The starting design is a 67-residue minibinder set against a TH1 domain-containing protein from Mesangiospermae. The target sequence may represent just one domain of that protein.

Target: MKRRILVITDFALYLVDPDADILKRRIALAAVDKLCISKLSDNFFAIIVPTEYDCLMASTRKKEIVDVIIKAIKSTSEYEPQVASSKRFEYHAAAEVIKEVEFEEAEGGVKTRITHKAKS

Starting design: MKLTTLYLYVKIDGKKFRLKLTVADDGEIVAIPISKTDAEVSEKYYERLKNHGLPIRLLAIVKVEEQ

Predicted starting complex, target first:
């Protein structure tokens, strides 16, 4: 996991490398199909972008970030993006890379497992 | 395509940053170099951002899975 600055505008999400002053990724809000979360105390969420590839992020501000993304999409389009809640979900970490993240309550917090899956 | 450079001085997660935004004439942010600073947010830069129709809703430090 790499540290980035997330910038959310009315139109897009931007991921910036604060050390190299480089824009690493731009995701148009119109390209976001859904958000995947767990309702556990983990800090993870995924942005599902079918026309490109998905983005797994972590932040202690997860709820605020997800809420702002939803509001931005609603204010600029005629639809509300889907928010899928599951202790396990798949995402395309790259164009040809499928991963699964799983969350499990355990003593001392939430265990997170990420596994590489076969391309489907 | 005409590019404009804007500066924002912001506090993200308790830390102060200077964001250098390179914005295309369609409102697209094409570069965001960052340096650490204690400087205030400039009203001049805020007006330039508004004039390009690029209101920022949130700034946050996140961790992202690398490709």
């Amino acid at each position: 996991m790499k540290r980035r600055i997330l910038v959310i505008t009315d139109f897009a999400l931007y991921l910036v490398d604060p050390d190299a002053d480089i824009l690493k990724r731009r995701i148009a809000l119109a390209a976001v199909d859904k958000l995947c979360i767990s309702k556990l105390s983990d800090n993870f969420f995924a942005i599902i972008v079918p026309t490109e590839y998905d983005c797994l992020m972590a932040s202690t501000r997860k709820k605020e970030i997800v809420d702002v993304i939803i509001k931005a999409i609603k204010s600029t389009s005629e639809y509300e993006p889907q928010v899928a809640s599951s202790k396990r979900f798949e995402y395309h970490a790259a164009a040809e890379v499928i991963k699964e993240v799983e969350f499990e309550e355990a003593e001392g917090g939430v265990k997170t497992r990420i596994t590489h899956k076969a391309k489907s | 395509m005409k590019l404009t450079t804007l500066y924002l001085y912001v506090k993200i997660d308790g830390k102060k940053f200077r964001l250098k935004l390179t914005v295309a004439d369609d409102g697209e942010i094409v570069a965001i170099p960052i340096s650490k600073t204690d400087a205030e947010v400039s009203e001049k830069y805020y007006e330039r951002l508004k004039n390009h129709g690029l209101p920022i809703r949130l700034l946050a430090i996140v961790k992202v899975e690398e490709q």

The binder's fourth strand, R57 to V64, pairs through backbone hydrogen bonds with the target strand running from K2 to I8. The binder's tail continues toward target Y53, Y91 and K99, while its other strands and loops cover target I5, V7, Y14 and V16.

All structures here are models, and the effect of each substitution on binding is computed, not measured. Each step alters the incumbent, the best design so far, and is compared with it.

## Step 1: K15E

K15E is predicted to improve binding. In the binder's second strand, K15 holds a positive charge close to target R3. Glutamate forms a salt bridge with that arginine, so exchanging repulsion for attraction probably explains the gain, even though binder K36 now lies near the same arginine. This variant becomes the incumbent.

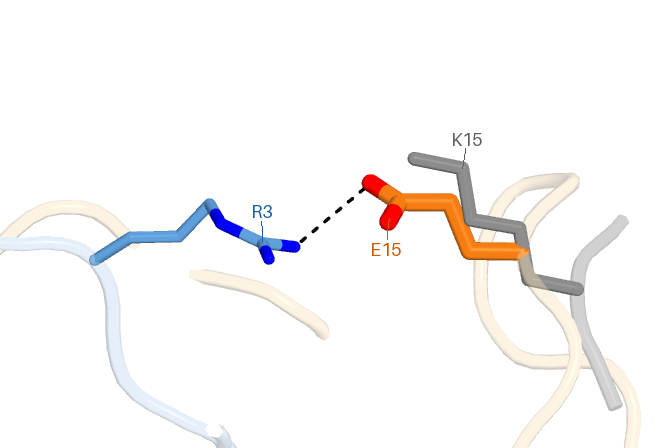
K15E beside target R3, with the old side chain gray, the new one orange and the target residue blue. Dashes in these pictures mark polar contacts in a single prediction; a bond that most other predictions lack is treated as absent in the text.

## Step 2: A31D

A31D leaves predicted binding about the same. Neither alanine nor aspartate makes a lasting contact with the target from this loop position, so the new charge has no evident partner. The incumbent keeps A31.

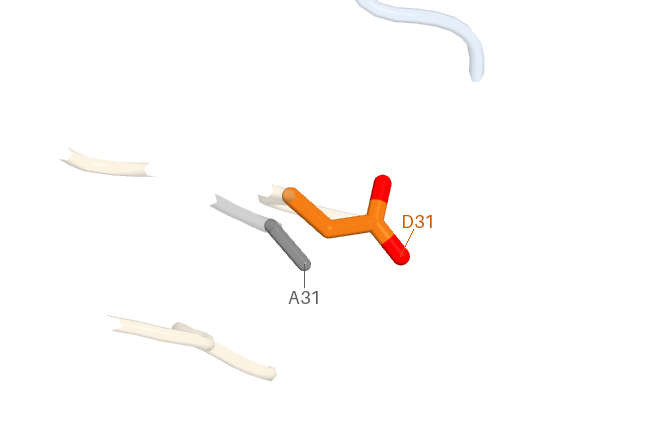
A31D, with no target residue near enough to draw.

## Step 3: L59F

With L59F, the design is predicted to bind more tightly. Both residues rest against target V7 from the fourth strand and keep a backbone hydrogen bond to target R61. The partners are unchanged, but the larger aromatic side chain may cover this hydrophobic spot more fully. F59 is carried forward with E15.

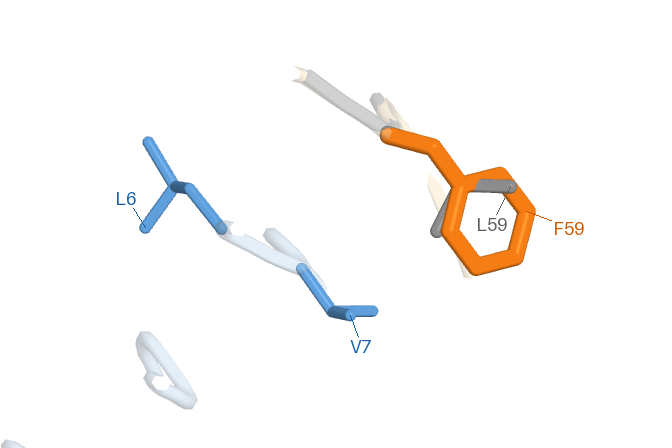
L59F with target L6 and V7.

## Step 4: R57Y

R57Y is expected to reduce affinity. In the fourth strand, R57 lies along target I8, T9, V68 and A72, hydrogen-bonds to target S75 and forms a salt bridge with target D10. Tyrosine preserves most of this but offers the aspartate a hydrogen bond without an opposing charge. The lost salt bridge is the likely cost, and R57 stays.

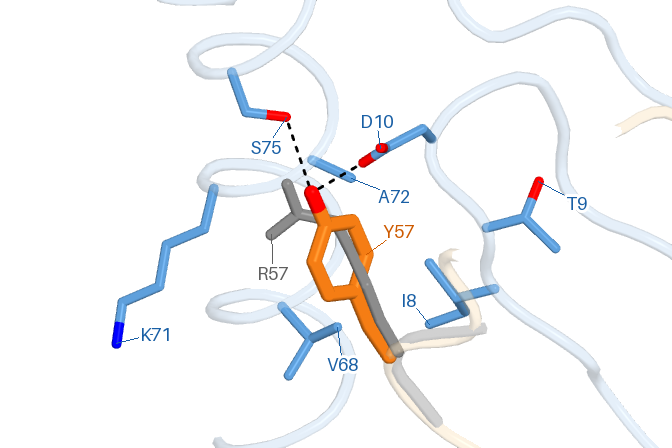
R57Y among target I8, T9, D10, V68, K71, A72 and S75.

## Step 5: G27M

G27M gives a poorer predicted binder. The loop glycine only grazes target F11 and Y14, and methionine merely brushes the latter, so contacts explain little. Glycine may allow a loop shape that methionine adopts less easily, and it is retained.

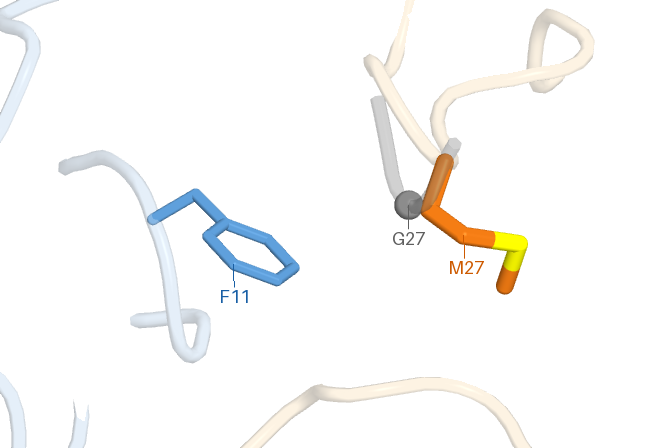
G27M near target F11.

## Step 6: L58F

L58F is predicted to impair binding. Leucine in the fourth strand pairs its backbone with target I8 and fits against that residue and the target helix at I65 and V68. Phenylalanine also reaches target R61 and E64, but neighboring binder R57 loses its packing against target I8. The ring may crowd a site that leucine already fills well. The incumbent stands.

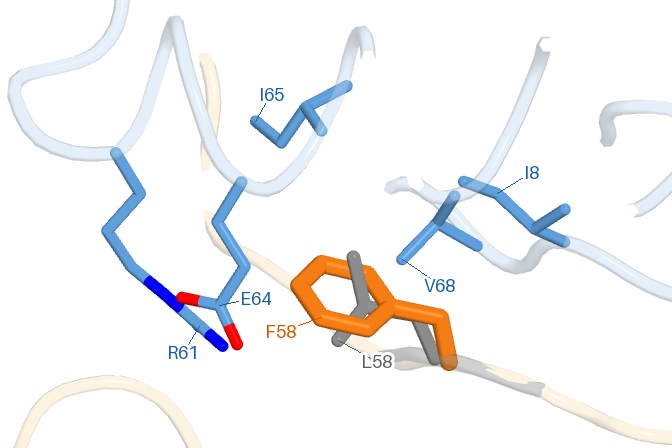
L58F with target I8, R61, E64, I65 and V68.

## Step 7: K36T

The K36T variant is predicted to bind far more weakly. K36, in the third strand, sits near the like charge of target R3, whereas threonine has no stable target contact. Removing an apparent repulsion should help, so the contacts do not explain the loss. Lysine may matter to the binder's own structure, and it stays.

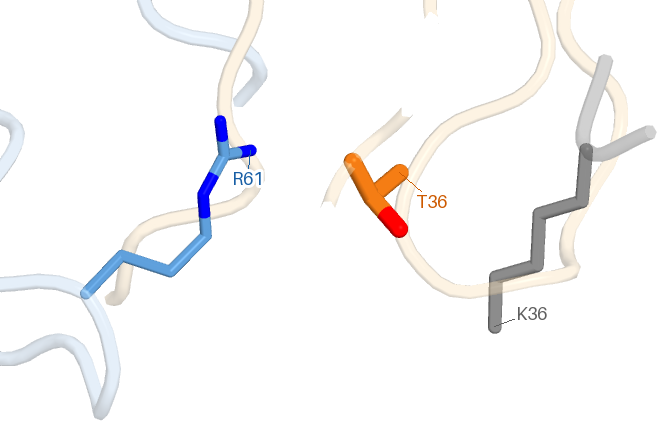
K36T with target R61, the old binder superimposed on the new pose.

## Step 8: I61P

I61P is expected to leave affinity roughly unchanged. Isoleucine in the fourth strand leans on target R3, while proline only skims target R4 and S59. Elsewhere, binder V10 replaces F17 against target I5, and binder D13 switches its salt bridge from target R61 to R3. Gains and losses may cancel, and the incumbent keeps I61.

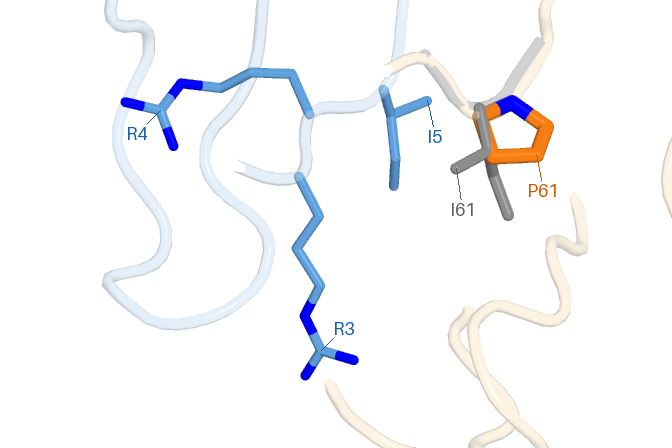
I61P alongside target R3, R4 and I5.

## Step 9: A60K

A60K is predicted to impair binding. Alanine in the fourth strand pairs its backbone with target L6 and touches target I65. Lysine does the same and adds a salt bridge to target E64, but it also brings positive charge against target R61. That arginine loses its salt bridge with binder D13 and its hydrogen bond with the backbone of binder F59. These costs appear to outweigh the new charge pair, so A60 remains.

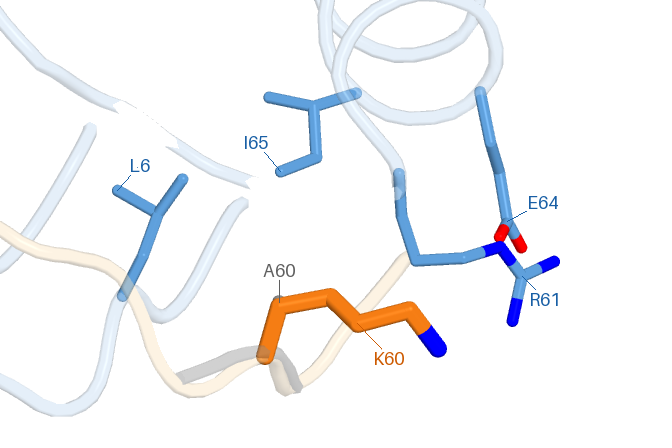
A60K with target L6, R61, E64 and I65.

## Step 10: I56K

I56K is expected to reduce affinity sharply. The loop isoleucine sits against target V7, while lysine finds no consistent partner. Losing hydrophobic cover there is a plausible cause, and new contacts from binder I32 to target Y14 and binder L54 to target T9 apparently cannot compensate. The substitution is dropped.

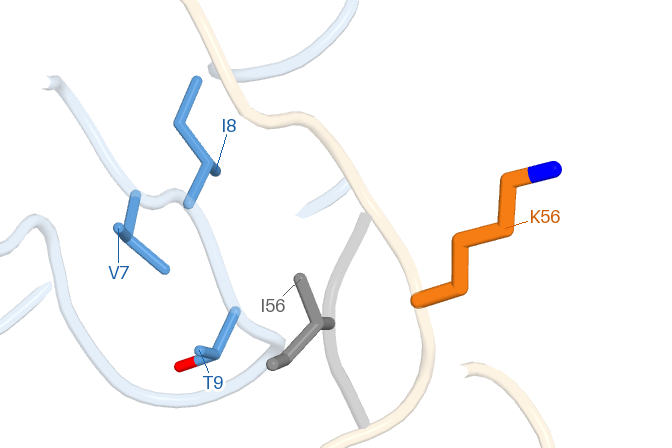
I56K near target V7, I8 and T9.

## Step 11: I12L

I12L yields a better predicted binder. Both isomers contact target I5 from the first strand. Elsewhere, binder V62 gains contact with target M57, and binder D13 loses its salt bridge to target R61. Leucine's different branching may ease the fit, though the contacts do not establish this. L12 joins E15 and F59 in the incumbent.

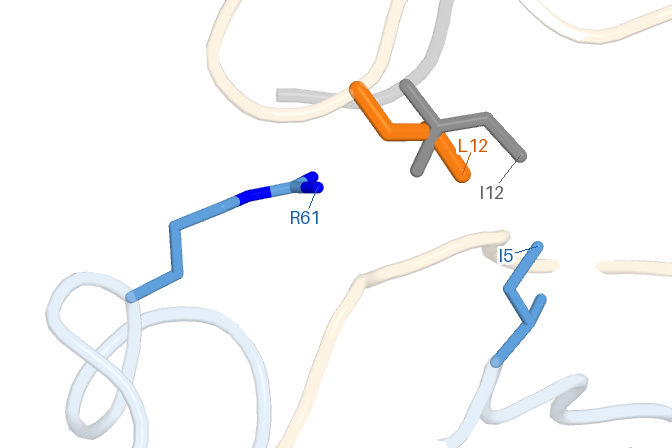
I12L with target I5 and R61.

## Step 12: I29M

With I29M, the design is predicted to bind much more weakly. Either loop residue meets target V7, T9 and Y14 and makes a backbone hydrogen bond to that tyrosine. Binder V62 loses contact with target M57, but that hardly explains so large a drop. Branched isoleucine may fit more firmly than flexible methionine, and it is kept.

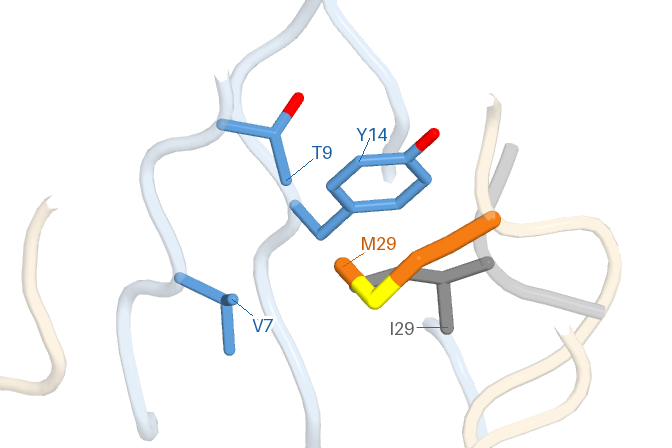
I29M against target V7, T9 and Y14.

## Step 13: F59L

F59L, which restores the starting residue, is predicted to impair binding greatly. Leucine retains the contact with target V7 and the backbone hydrogen bond to target R61. Surrounding contacts shift, with binder I56 replacing I29 against target V7 and binder V62 leaving target M57. Together with step 3, this suggests that the ring suits the site whether binder position 12 is isoleucine or leucine. F59 stays.

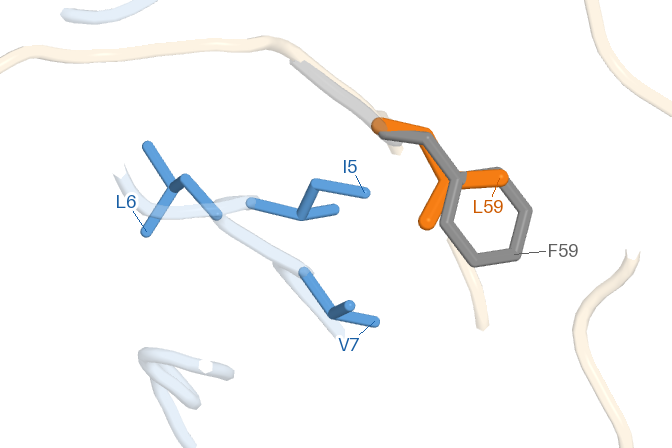
F59L beside target I5, L6 and V7.

## Step 14: P33R

P33R is expected to reduce affinity. The loop proline makes only glancing contact with target D21, while arginine lies against it and forms a salt bridge. Since that exchange looks favorable, the cost may lie in losing proline's restraint on the loop. The incumbent is unchanged.

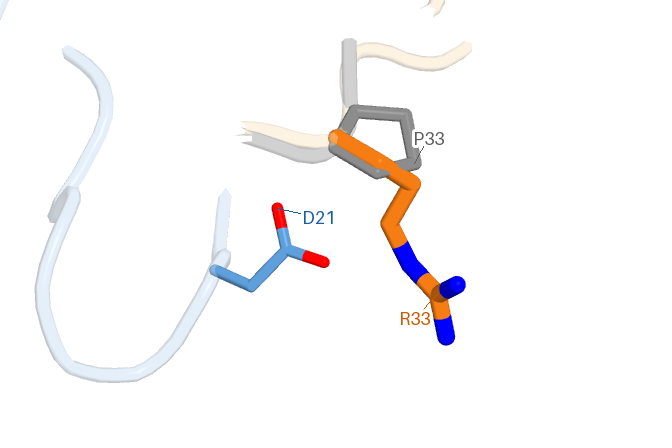
P33R next to target D21.

## Step 15: L58Y

L58Y makes a poorer predicted binder. Tyrosine keeps leucine's partners and adds a hydrogen bond to target E64. As with phenylalanine, however, binder R57 loses its packing against target I8, and here binder F59 also loses its hydrogen bond to target R61. Both aromatic substitutions point to limited room beside the target helix, and L58 is retained.

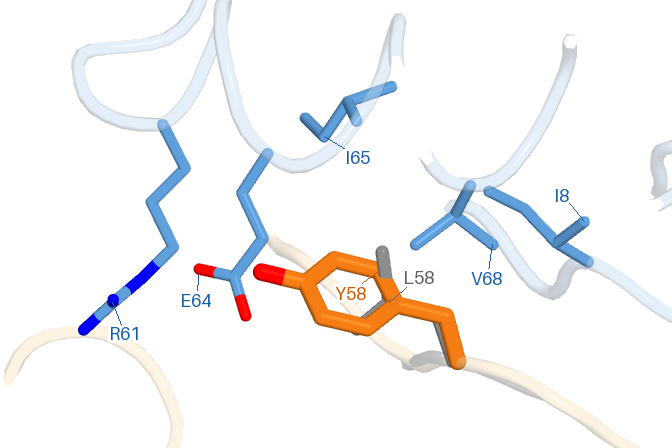
L58Y among target I8, R61, E64, I65 and V68.

## Step 16: S35N

The S35N variant is predicted to bind far more weakly. Neither residue engages the target consistently from the third strand, so direct contacts offer no explanation. Binder I29 and V62 lose their contacts with target V7 and M57, respectively, while binder E65 gains others, which may reflect an indirect shift in fit. S35 stays.

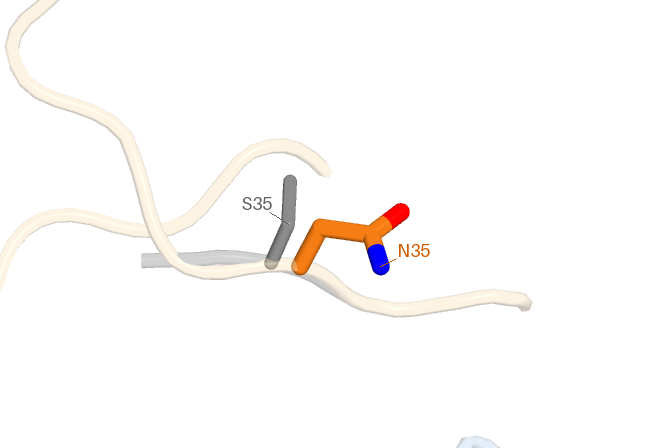
S35N, with no target residue within drawing distance.

## The resulting design

The best design overall is the incumbent from step 11, I12L/K15E/L59F. It is predicted to bind far more tightly than the start, and its interface is modelled with confidence.

Final design: MKLTTLYLYVKLDGEKFRLKLTVADDGEIVAIPISKTDAEVSEKYYERLKNHGLPIRLFAIVKVEEQ

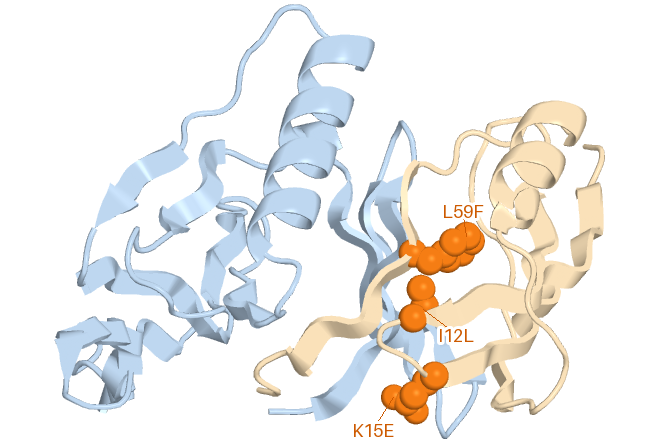
The whole final complex, with the target pale blue, the binder pale orange and the I12L/K15E/L59F side chains as orange spheres.

## What this target wants

The predictions favor a binder strand that pairs with the target's first strand and carries side chains sized to their sites: aromatic F59 over target V7, and aliphatic L58 and small A60 beside the target helix. Binder V62 to E65 continue the backbone pairing. Around this strand, binder L12, F17 and I34 give hydrophobic cover to target I5, and isoleucine is preferred to the alternatives tried at binder positions 29 and 56. The favored charges are an acid at binder position 15, facing target R3, and arginine at 57, facing target D10.

On the binder, the predictions argue against aromatic rings at 58 and lysine at 56 or 60. They also favor keeping G27, P33, S35 and K36, where the substitutions tried are costly even though these residues make little favorable contact with the target. An added salt bridge or hydrogen bond is not enough in itself, as A60K, P33R and L58Y each gain one and are still predicted to bind more weakly.